User: The target is the abnormal spindle-like microcephaly-associated protein ASH domain-containing protein.

Target sequence: MSTTVTQNPVINQQGSAAIDSGQFATWNTANGSQSTLTITNSSRANTLSFTIAGVPGGVNCYDNGVAKPANGLFNVPPNSPSYSVVCNGDFLGAQVTISNITNVQNDATAEIQAQTTQG

Starting minibinder: LTLVNMNEFIRAFIKRFSELDTGEKKEIAEREFAEKFAEVFPKYPNDNEARMSEEEMEEFLDEVERRLQ

Predicted structure:
Amino acid sequence: MSTTVTQNPVINQQGSAAIDSGQFATWNTANGSQSTLTITNSSRANTLSFTIAGVPGGVNCYDNGVAKPANGLFNVPPNSPSYSVVCNGDFLGAQVTISNITNVQNDATAEIQAQTTQG
Amino acid sequence: LTLVNMNEFIRAFIKRFSELDTGEKKEIAEREFAEKFAEVFPKYPNDNEARMSEEEMEEFLDEVERRLQ
């Protein structure tokens, strides 16, 4: 039986991870024309807050359809089975950090799916 | 000197600003956090080793509080 240690997941190119309040995920991105984070917030009460850092300049991101700078703050409402952050442009293999900074500790898990699409 | 890793920095930020709601002050604080996080941690390997001194962290948190006043 392995010992479960609080770990900060690493996503290599594409994949999924879960991060609780106070955790981060590192996404080793791929080259491509579009990169997408899909976040599931199953909380009935809590908005999740997370930050994205490390996205290269020149990439245009959409916070659930609304244009927004790639690096910065994103808020995911309660009961969001498929909230999306879609970024048009090449992440150029950058390491992107996704941090869950939600200010409640319980019922604040972000389940994230990261992928990059070729044009 | 005590060093702080990425998880400890995130948790200290959350604790320091846990009373902010979803208003403008919270957005300012979270933007400042995102900028500082990117300044300190993407420069280092993603191994979650402590990279920020406790003094550096406290100075940052104090500055953010000052800007919210």
């Amino acid at each position: 039986m392995s010992t479960t240690v609080t770990q900060n997941p690493v996503i290599n190119q594409q994949g999924s991870a879960a991060i609780d309040s106070g955790q981060f995920a590192t996404w080793n991105t791929a080259n491509g024309s579009q990169s997408t984070l899909t976040i599931t917030n199953s909380s009935r009460a809590n908005t999740l807050s997370f930050t994205i850092a490390g996205v290269p300049g020149g990439v245009n991101c959409y916070d659930n359809g609304v244009a927004k700078p790639a690096n910065g703050l994103f808020n995911v409402p309660p009961n969001s089975p498929s909230y999306s952050v879609v970024c048009n442009g090449d992440f150029l293999g950058a390491q992107v950090t996704i941090s869950n900074i939600t200010n409640v500790q319980n019922d604040a898990t972000a389940e994230i799916q990261a992928q990059t699409t070729q044009g | 000197l005590t060093l702080v890793n990425m998880n400890e920095f995130i948790r200290a930020f959350i604790k320091r600003f846990s009373e902010l709601d979803t208003g403008e002050k919270k957005e300012i604080a979270e933007r400042e956090f995102a900028e500082k996080f990117a300044e300190v941690f993407p420069k280092y390997p993603n191994d979650n080793e402590a990279r920020m001194s406790e003094e550096e962290m406290e100075e940052f948190l104090d500055e953010v509080e000052r800007r919210l006043q």

All structures and binding outcomes here are computed predictions, not measurements.

The first mutant changes binder Ile10 to Asn and Arg11 to Lys. Ile10 rests against target Gly22, Phe24 and Ile101, while Arg11 only grazes the target. Does it outperform the starting design?

Advisor: No, it is predicted to underperform, with no reliable bound pose. Losing a hydrophobic contact may be responsible, but the two substitutions cannot be separated.

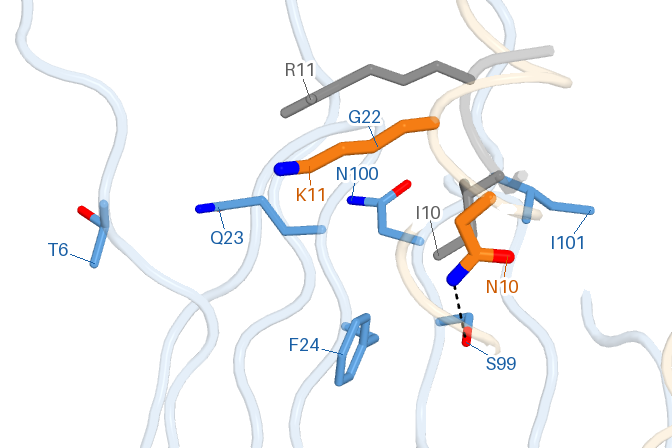
Ile10 to Asn and Arg11 to Lys near target Gly22, Phe24 and Ile101, with old side chains gray, new ones orange and target residues blue. Only one of the repeated predictions is pictured each time, with dashes for its possible hydrogen bonds; the text follows the consensus of the predictions, so the two can differ.

User: Binder Phe41 and Asp47 make no steady target contact. Which way does binding move with Phe41 to Leu and Asp47 to Pro?

Advisor: Upward: predicted binding improves, and this becomes the running best. The pose shifts, with Leu41 meeting target Thr97 and Pro47 lying against target Phe24 and Thr26. Binder Phe37 reaches Phe24 too, binder Asn48 trades that contact for hydrogen bonding to target Asn8, and binder Asn46 stops packing against Thr26. The new nonpolar contacts probably help, though neither substitution can be credited alone.

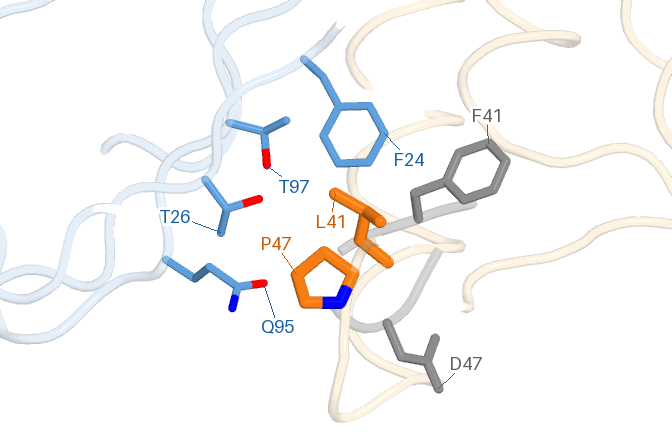
Phe41 to Leu and Asp47 to Pro near target Phe24, Thr26 and Thr97.

User: Should I prioritize Pro47 to Val, at that contact with target Phe24 and Thr26?

Advisor: No, predicted binding falls sharply, and no dependable pose emerges. Proline's ring may support a loop shape that valine disfavors.

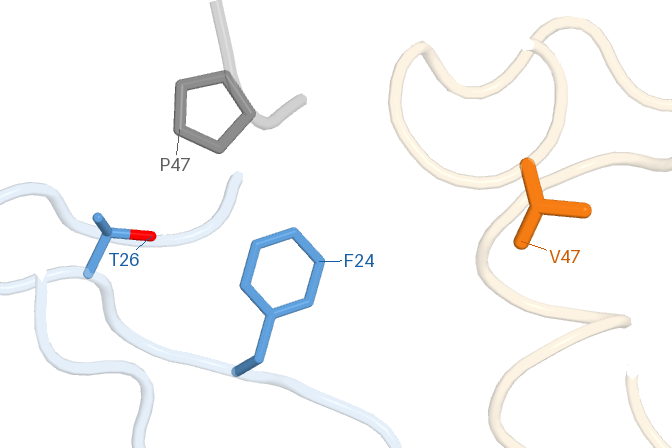
Pro47 to Val, overlaid on the earlier pose beside target Phe24 and Thr26.

User: Binder Ile14 touches target Ile101 and Asn103, and binder Leu41 touches target Thr97. Does Ile14 to Glu with Leu41 to Phe beat the running best?

Advisor: No, it is predicted to do far worse and cannot be confidently placed. A charge beside hydrophobic Ile101 could be costly, as could restoring Phe41.

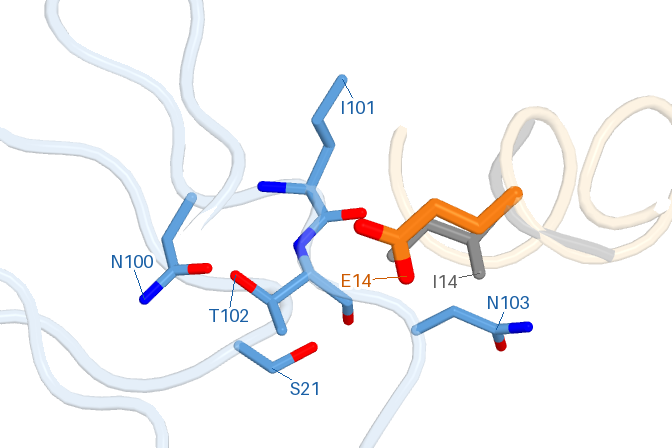
Ile14 to Glu, overlaid on the earlier pose beside target Ile101 and Asn103.

User: Binder Phe33 contacts target Ile101, and Pro47 sits on target Phe24 and Thr26. Which direction does binding take with Phe33 to Thr and Pro47 to Val?

Advisor: Steeply downward in the prediction, without a credible pose. Val47 does that alone, so this says little about Thr33.

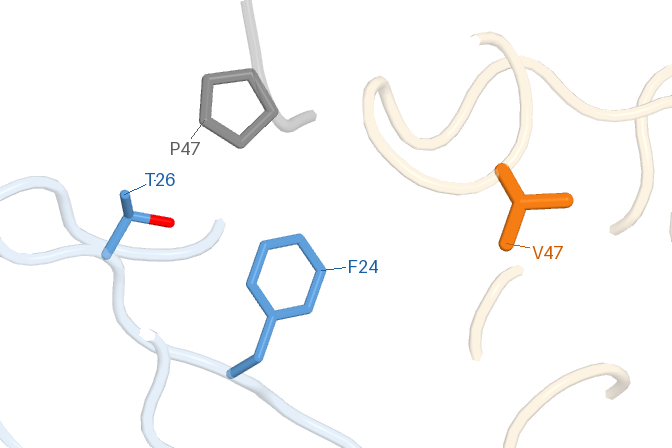
Pro47 to Val, superimposed on the earlier pose near target Phe24 and Thr26.

User: Should I prioritize Ile10 to Arg with Glu30 to Met? Ile10 meets target Gly22, Phe24 and Ile101, while Glu30, in the second helix, meets target Leu73 and Ile101.

Advisor: No, expected binding drops greatly, and the placement is uncertain. Arginine may suit this largely nonpolar patch poorly, though methionine's share is unknown.

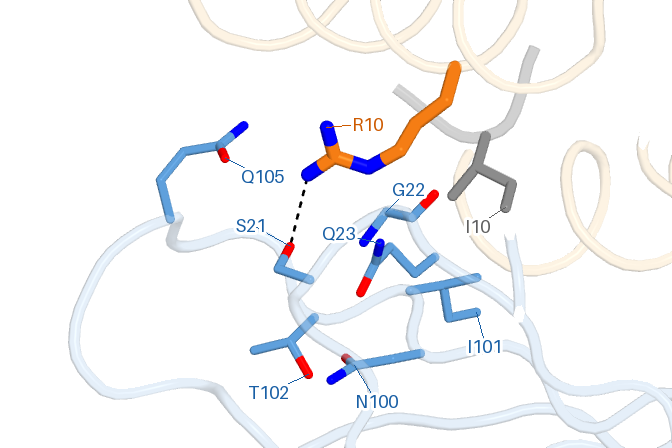
Ile10 to Arg near target Gly22 and Ile101.

User: Does Ile10 to Gln, on that same patch, with Phe13 to Asn outperform the running best? Binder Phe13 only brushes target Ile101.

Advisor: No, modelled binding is far weaker, with no settled pose. Both substitutions make the first helix more polar, which may spoil its binding face or its packing within the binder.

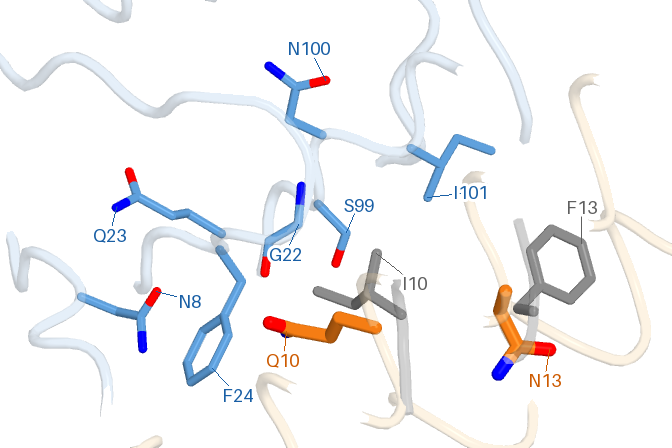
Ile10 to Gln and Phe13 to Asn, overlaid on the earlier pose beside target Gly22, Phe24 and Ile101.

User: Which way does binding go with Ile10 to Arg alone, again at that patch?

Advisor: Far downward, as computed, and again without a reliable pose, so the loss does not require Met30. A long, charged side chain probably cannot replace isoleucine's compact hydrophobic fit.

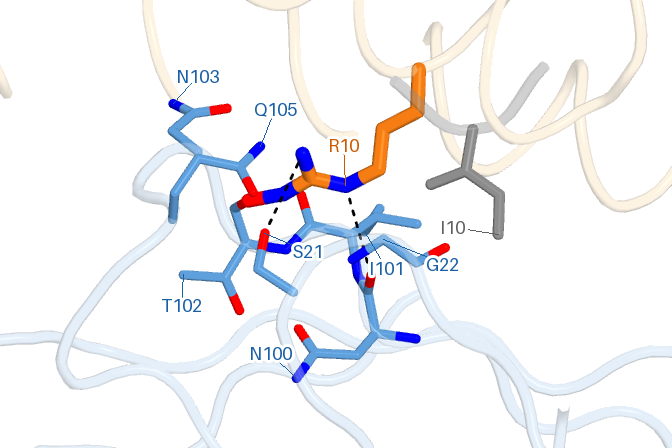
Ile10 to Arg beside target Gly22, Ile101 and Asn103.

User: Is Ile14 to Tyr worth prioritizing, where the binder touches target Ile101 and Asn103?

Advisor: No, predicted binding falls. Tyrosine keeps the Asn103 contact but loses Ile101, suggesting that its bulky ring fits less well there.

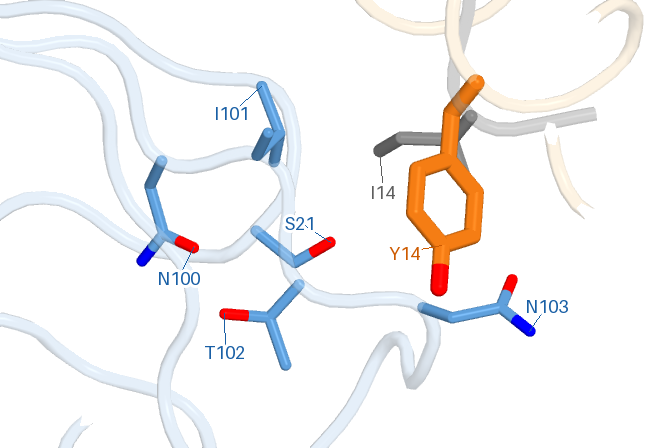
Ile14 to Tyr near target Ile101 and Asn103.

User: Binder Asn7, in the first helix, hydrogen-bonds to target Asn8 and the Gly22 backbone, and touches target Thr6 and Phe24. Does Asn7 to Gln beat the running best?

Advisor: No, it is predicted to underperform. Glutamine only skims the surface and loses those hydrogen bonds, probably because its extra methylene moves the amide out of position.

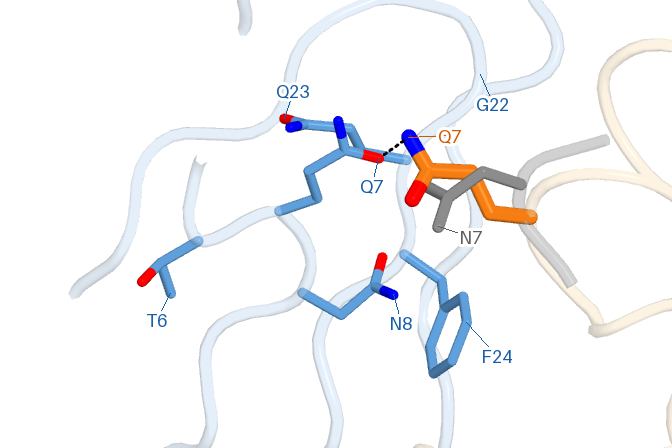
Asn7 to Gln near target Asn8, Gly22 and Phe24.

User: Like Asn7, the binder's loop residue Asn48 hydrogen-bonds to target Asn8. How does binding shift with Asn7 to Asp and Asn48 to Tyr?

Advisor: Downward: modelled binding deteriorates. Asp7 still bonds to target Asn8 but no longer to Gly22. Tyr48 bonds to the target backbone at Asn8 and Pro9 and leans on Asn8, Phe24 and Thr26. Aspartate's lack of a side-chain hydrogen-bond donor may matter, but neither substitution is isolated.

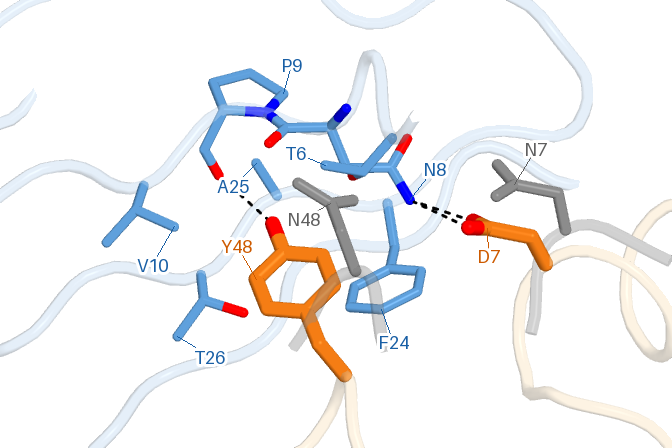
Asn7 to Asp and Asn48 to Tyr near target Asn8, Pro9, Phe24 and Thr26.

User: Should I prioritize Pro47 to Ile, in the loop touching target Phe24 and Thr26?

Advisor: No, predicted binding falls steeply, leaving no trustworthy pose. Isoleucine and valine both branch close to the backbone, which this loop may tolerate poorly.

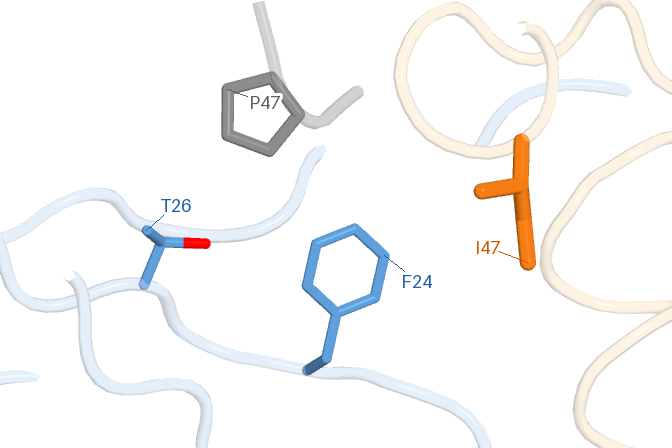
Pro47 to Ile, overlaid on the earlier pose beside target Phe24 and Thr26.

User: Asn7 bonds to target Asn8 and Gly22, and Ile14 contacts target Ile101 and Asn103. Does Asn7 to Leu with Ile14 to Ser outperform the running best?

Advisor: No, it is expected to bind far worse, and its position is unresolved. Leucine's side chain cannot hydrogen-bond and serine offers little nonpolar surface, so either could contribute.

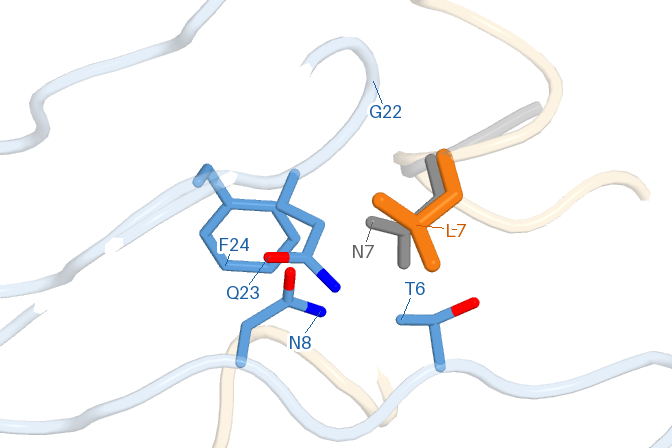
Asn7 to Leu, overlaid on the earlier pose beside target Asn8, Gly22 and Phe24.

User: Binder Glu8 has no lasting target contact. Which way does Glu8 to Asn move binding?

Advisor: Neither way: predicted binding is about the same, and the running best stays. The new side chain also stays off the target. The pose shifts, and the contacts gained and lost elsewhere may roughly cancel.

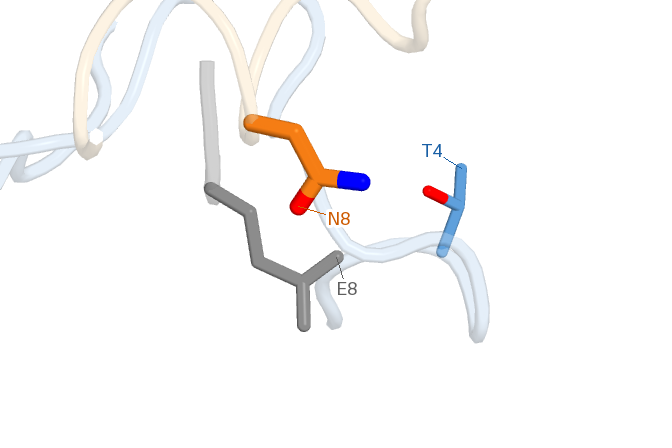
Glu8 to Asn near target Thr4.

User: Should I prioritize Phe37 to Met? This second-helix residue lies against target Phe24 and Thr97.

Advisor: Yes, predicted binding rises, and Met37 joins the running best. It keeps the Phe24 contact, while binder Phe33, Ala34 and Leu41 gain target Ser99, Asn71 and Phe24, respectively. Flexible methionine may let the helix settle more snugly.

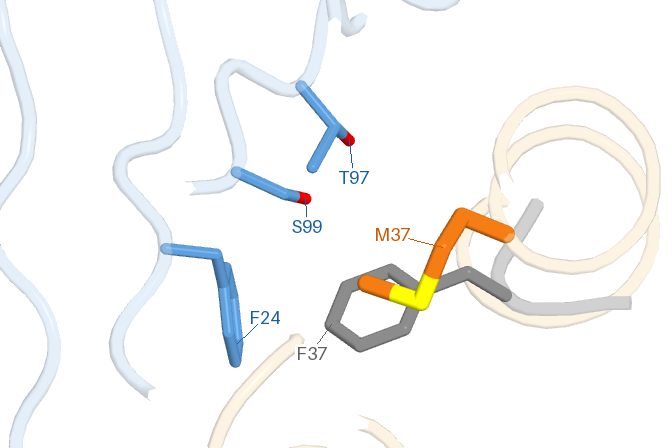
Phe37 to Met near target Phe24, Thr97 and Ser99.

User: Binder Phe33 now touches target Ser99 and Ile101. Does Phe33 to Asn beat the running best?

Advisor: No, it is predicted to underperform by a wide margin, with no convincing pose. A small amide probably cannot replace the ring's hydrophobic cover over Ile101.

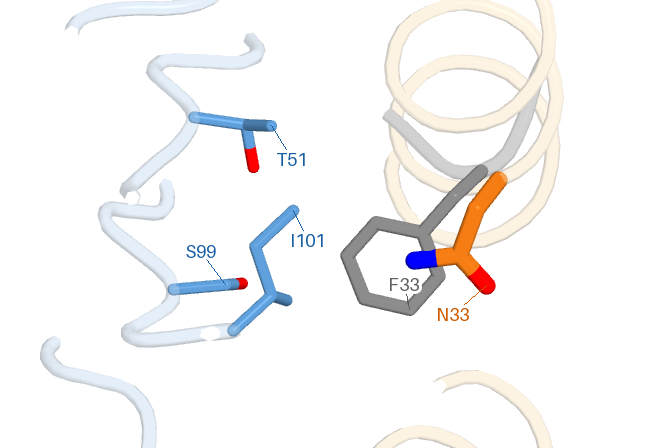
Phe33 to Asn, overlaid on the earlier pose beside target Ser99 and Ile101.

User: At the same contact, which direction does binding take with Phe33 to Ile?

Advisor: Downward in the prediction, though less severely. Ile33 retains target Ile101 but loses Ser99. Binder Ile14 gains target Thr102, while binder Met37 and Leu41 leave target Phe24. The ring's shape seems to matter alongside its hydrophobicity.

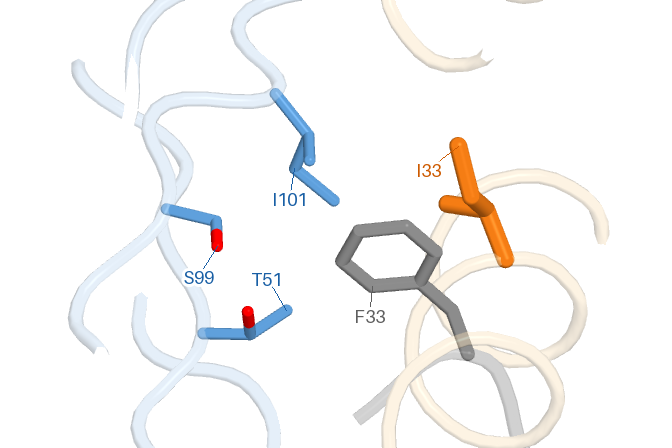
Phe33 to Ile near target Thr51, Ser99 and Ile101.

User: Binder Glu30 rests against target Leu73 and Ile101. Should I prioritize Glu30 to Ala?

Advisor: Yes, predicted binding rises greatly, and Ala30 is carried forward. It touches only Leu73, while binder Phe13, Lys26 and Met37 gain target Ile101, Leu73 and Thr97, respectively. Binder Ala34 loses target Asn71. Replacing a carboxylate beside hydrophobic residues with a small, helix-favoring side chain probably permits closer packing.

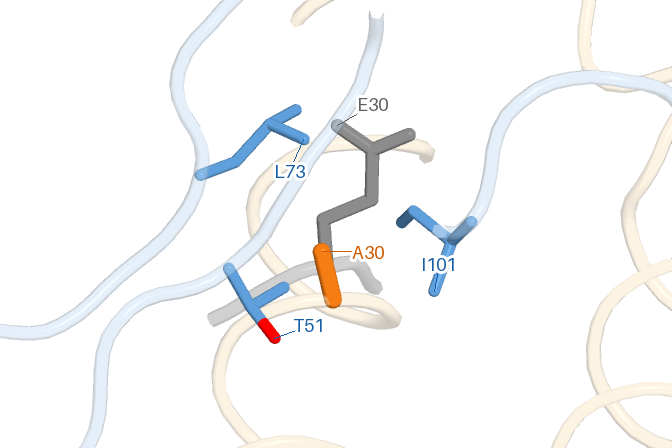
Glu30 to Ala near target Thr51, Leu73 and Ile101.

User: Which design ranks best overall?

Advisor: The one combining Glu30 to Ala, Phe37 to Met, Phe41 to Leu and Asp47 to Pro. It has a confidently modelled interface and is predicted to bind far better than the start.

Its sequence: LTLVNMNEFIRAFIKRFSELDTGEKKEIAAREFAEKMAEVLPKYPNPNEARMSEEEMEEFLDEVERRLQ

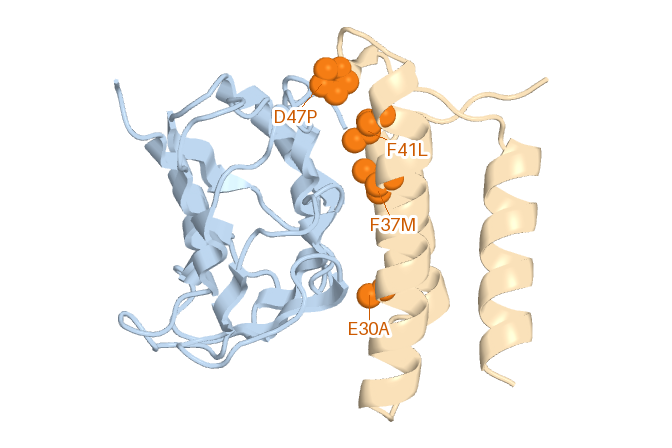
The whole final complex, with the target pale blue, the binder pale orange and side chains differing from the start as orange spheres.

User: What does this target want from a binder?

Advisor: The predictions favor well-fitted nonpolar side chains over target Phe24, Leu73 and Ile101. In the binder's first helix, that means isoleucine at 10 and 14, supported by Met6 and Phe13. The second helix does best with small Ala30, aromatic Phe33 and flexible Met37, and Leu41 is favored together with Pro47 in the following loop. Binder Asn7 and Asn48 supply short amides that hydrogen-bond to target Asn8, with Asn7 also reaching the target's Gly22 backbone.

The predictions argue against arginine at binder position 10, tyrosine at 14, glutamate at 30, a longer amide at 7, losing the ring at 33, and valine or isoleucine at 47. Other polar replacements at 10 and 14 also look unfavorable, though they appear only in double mutants.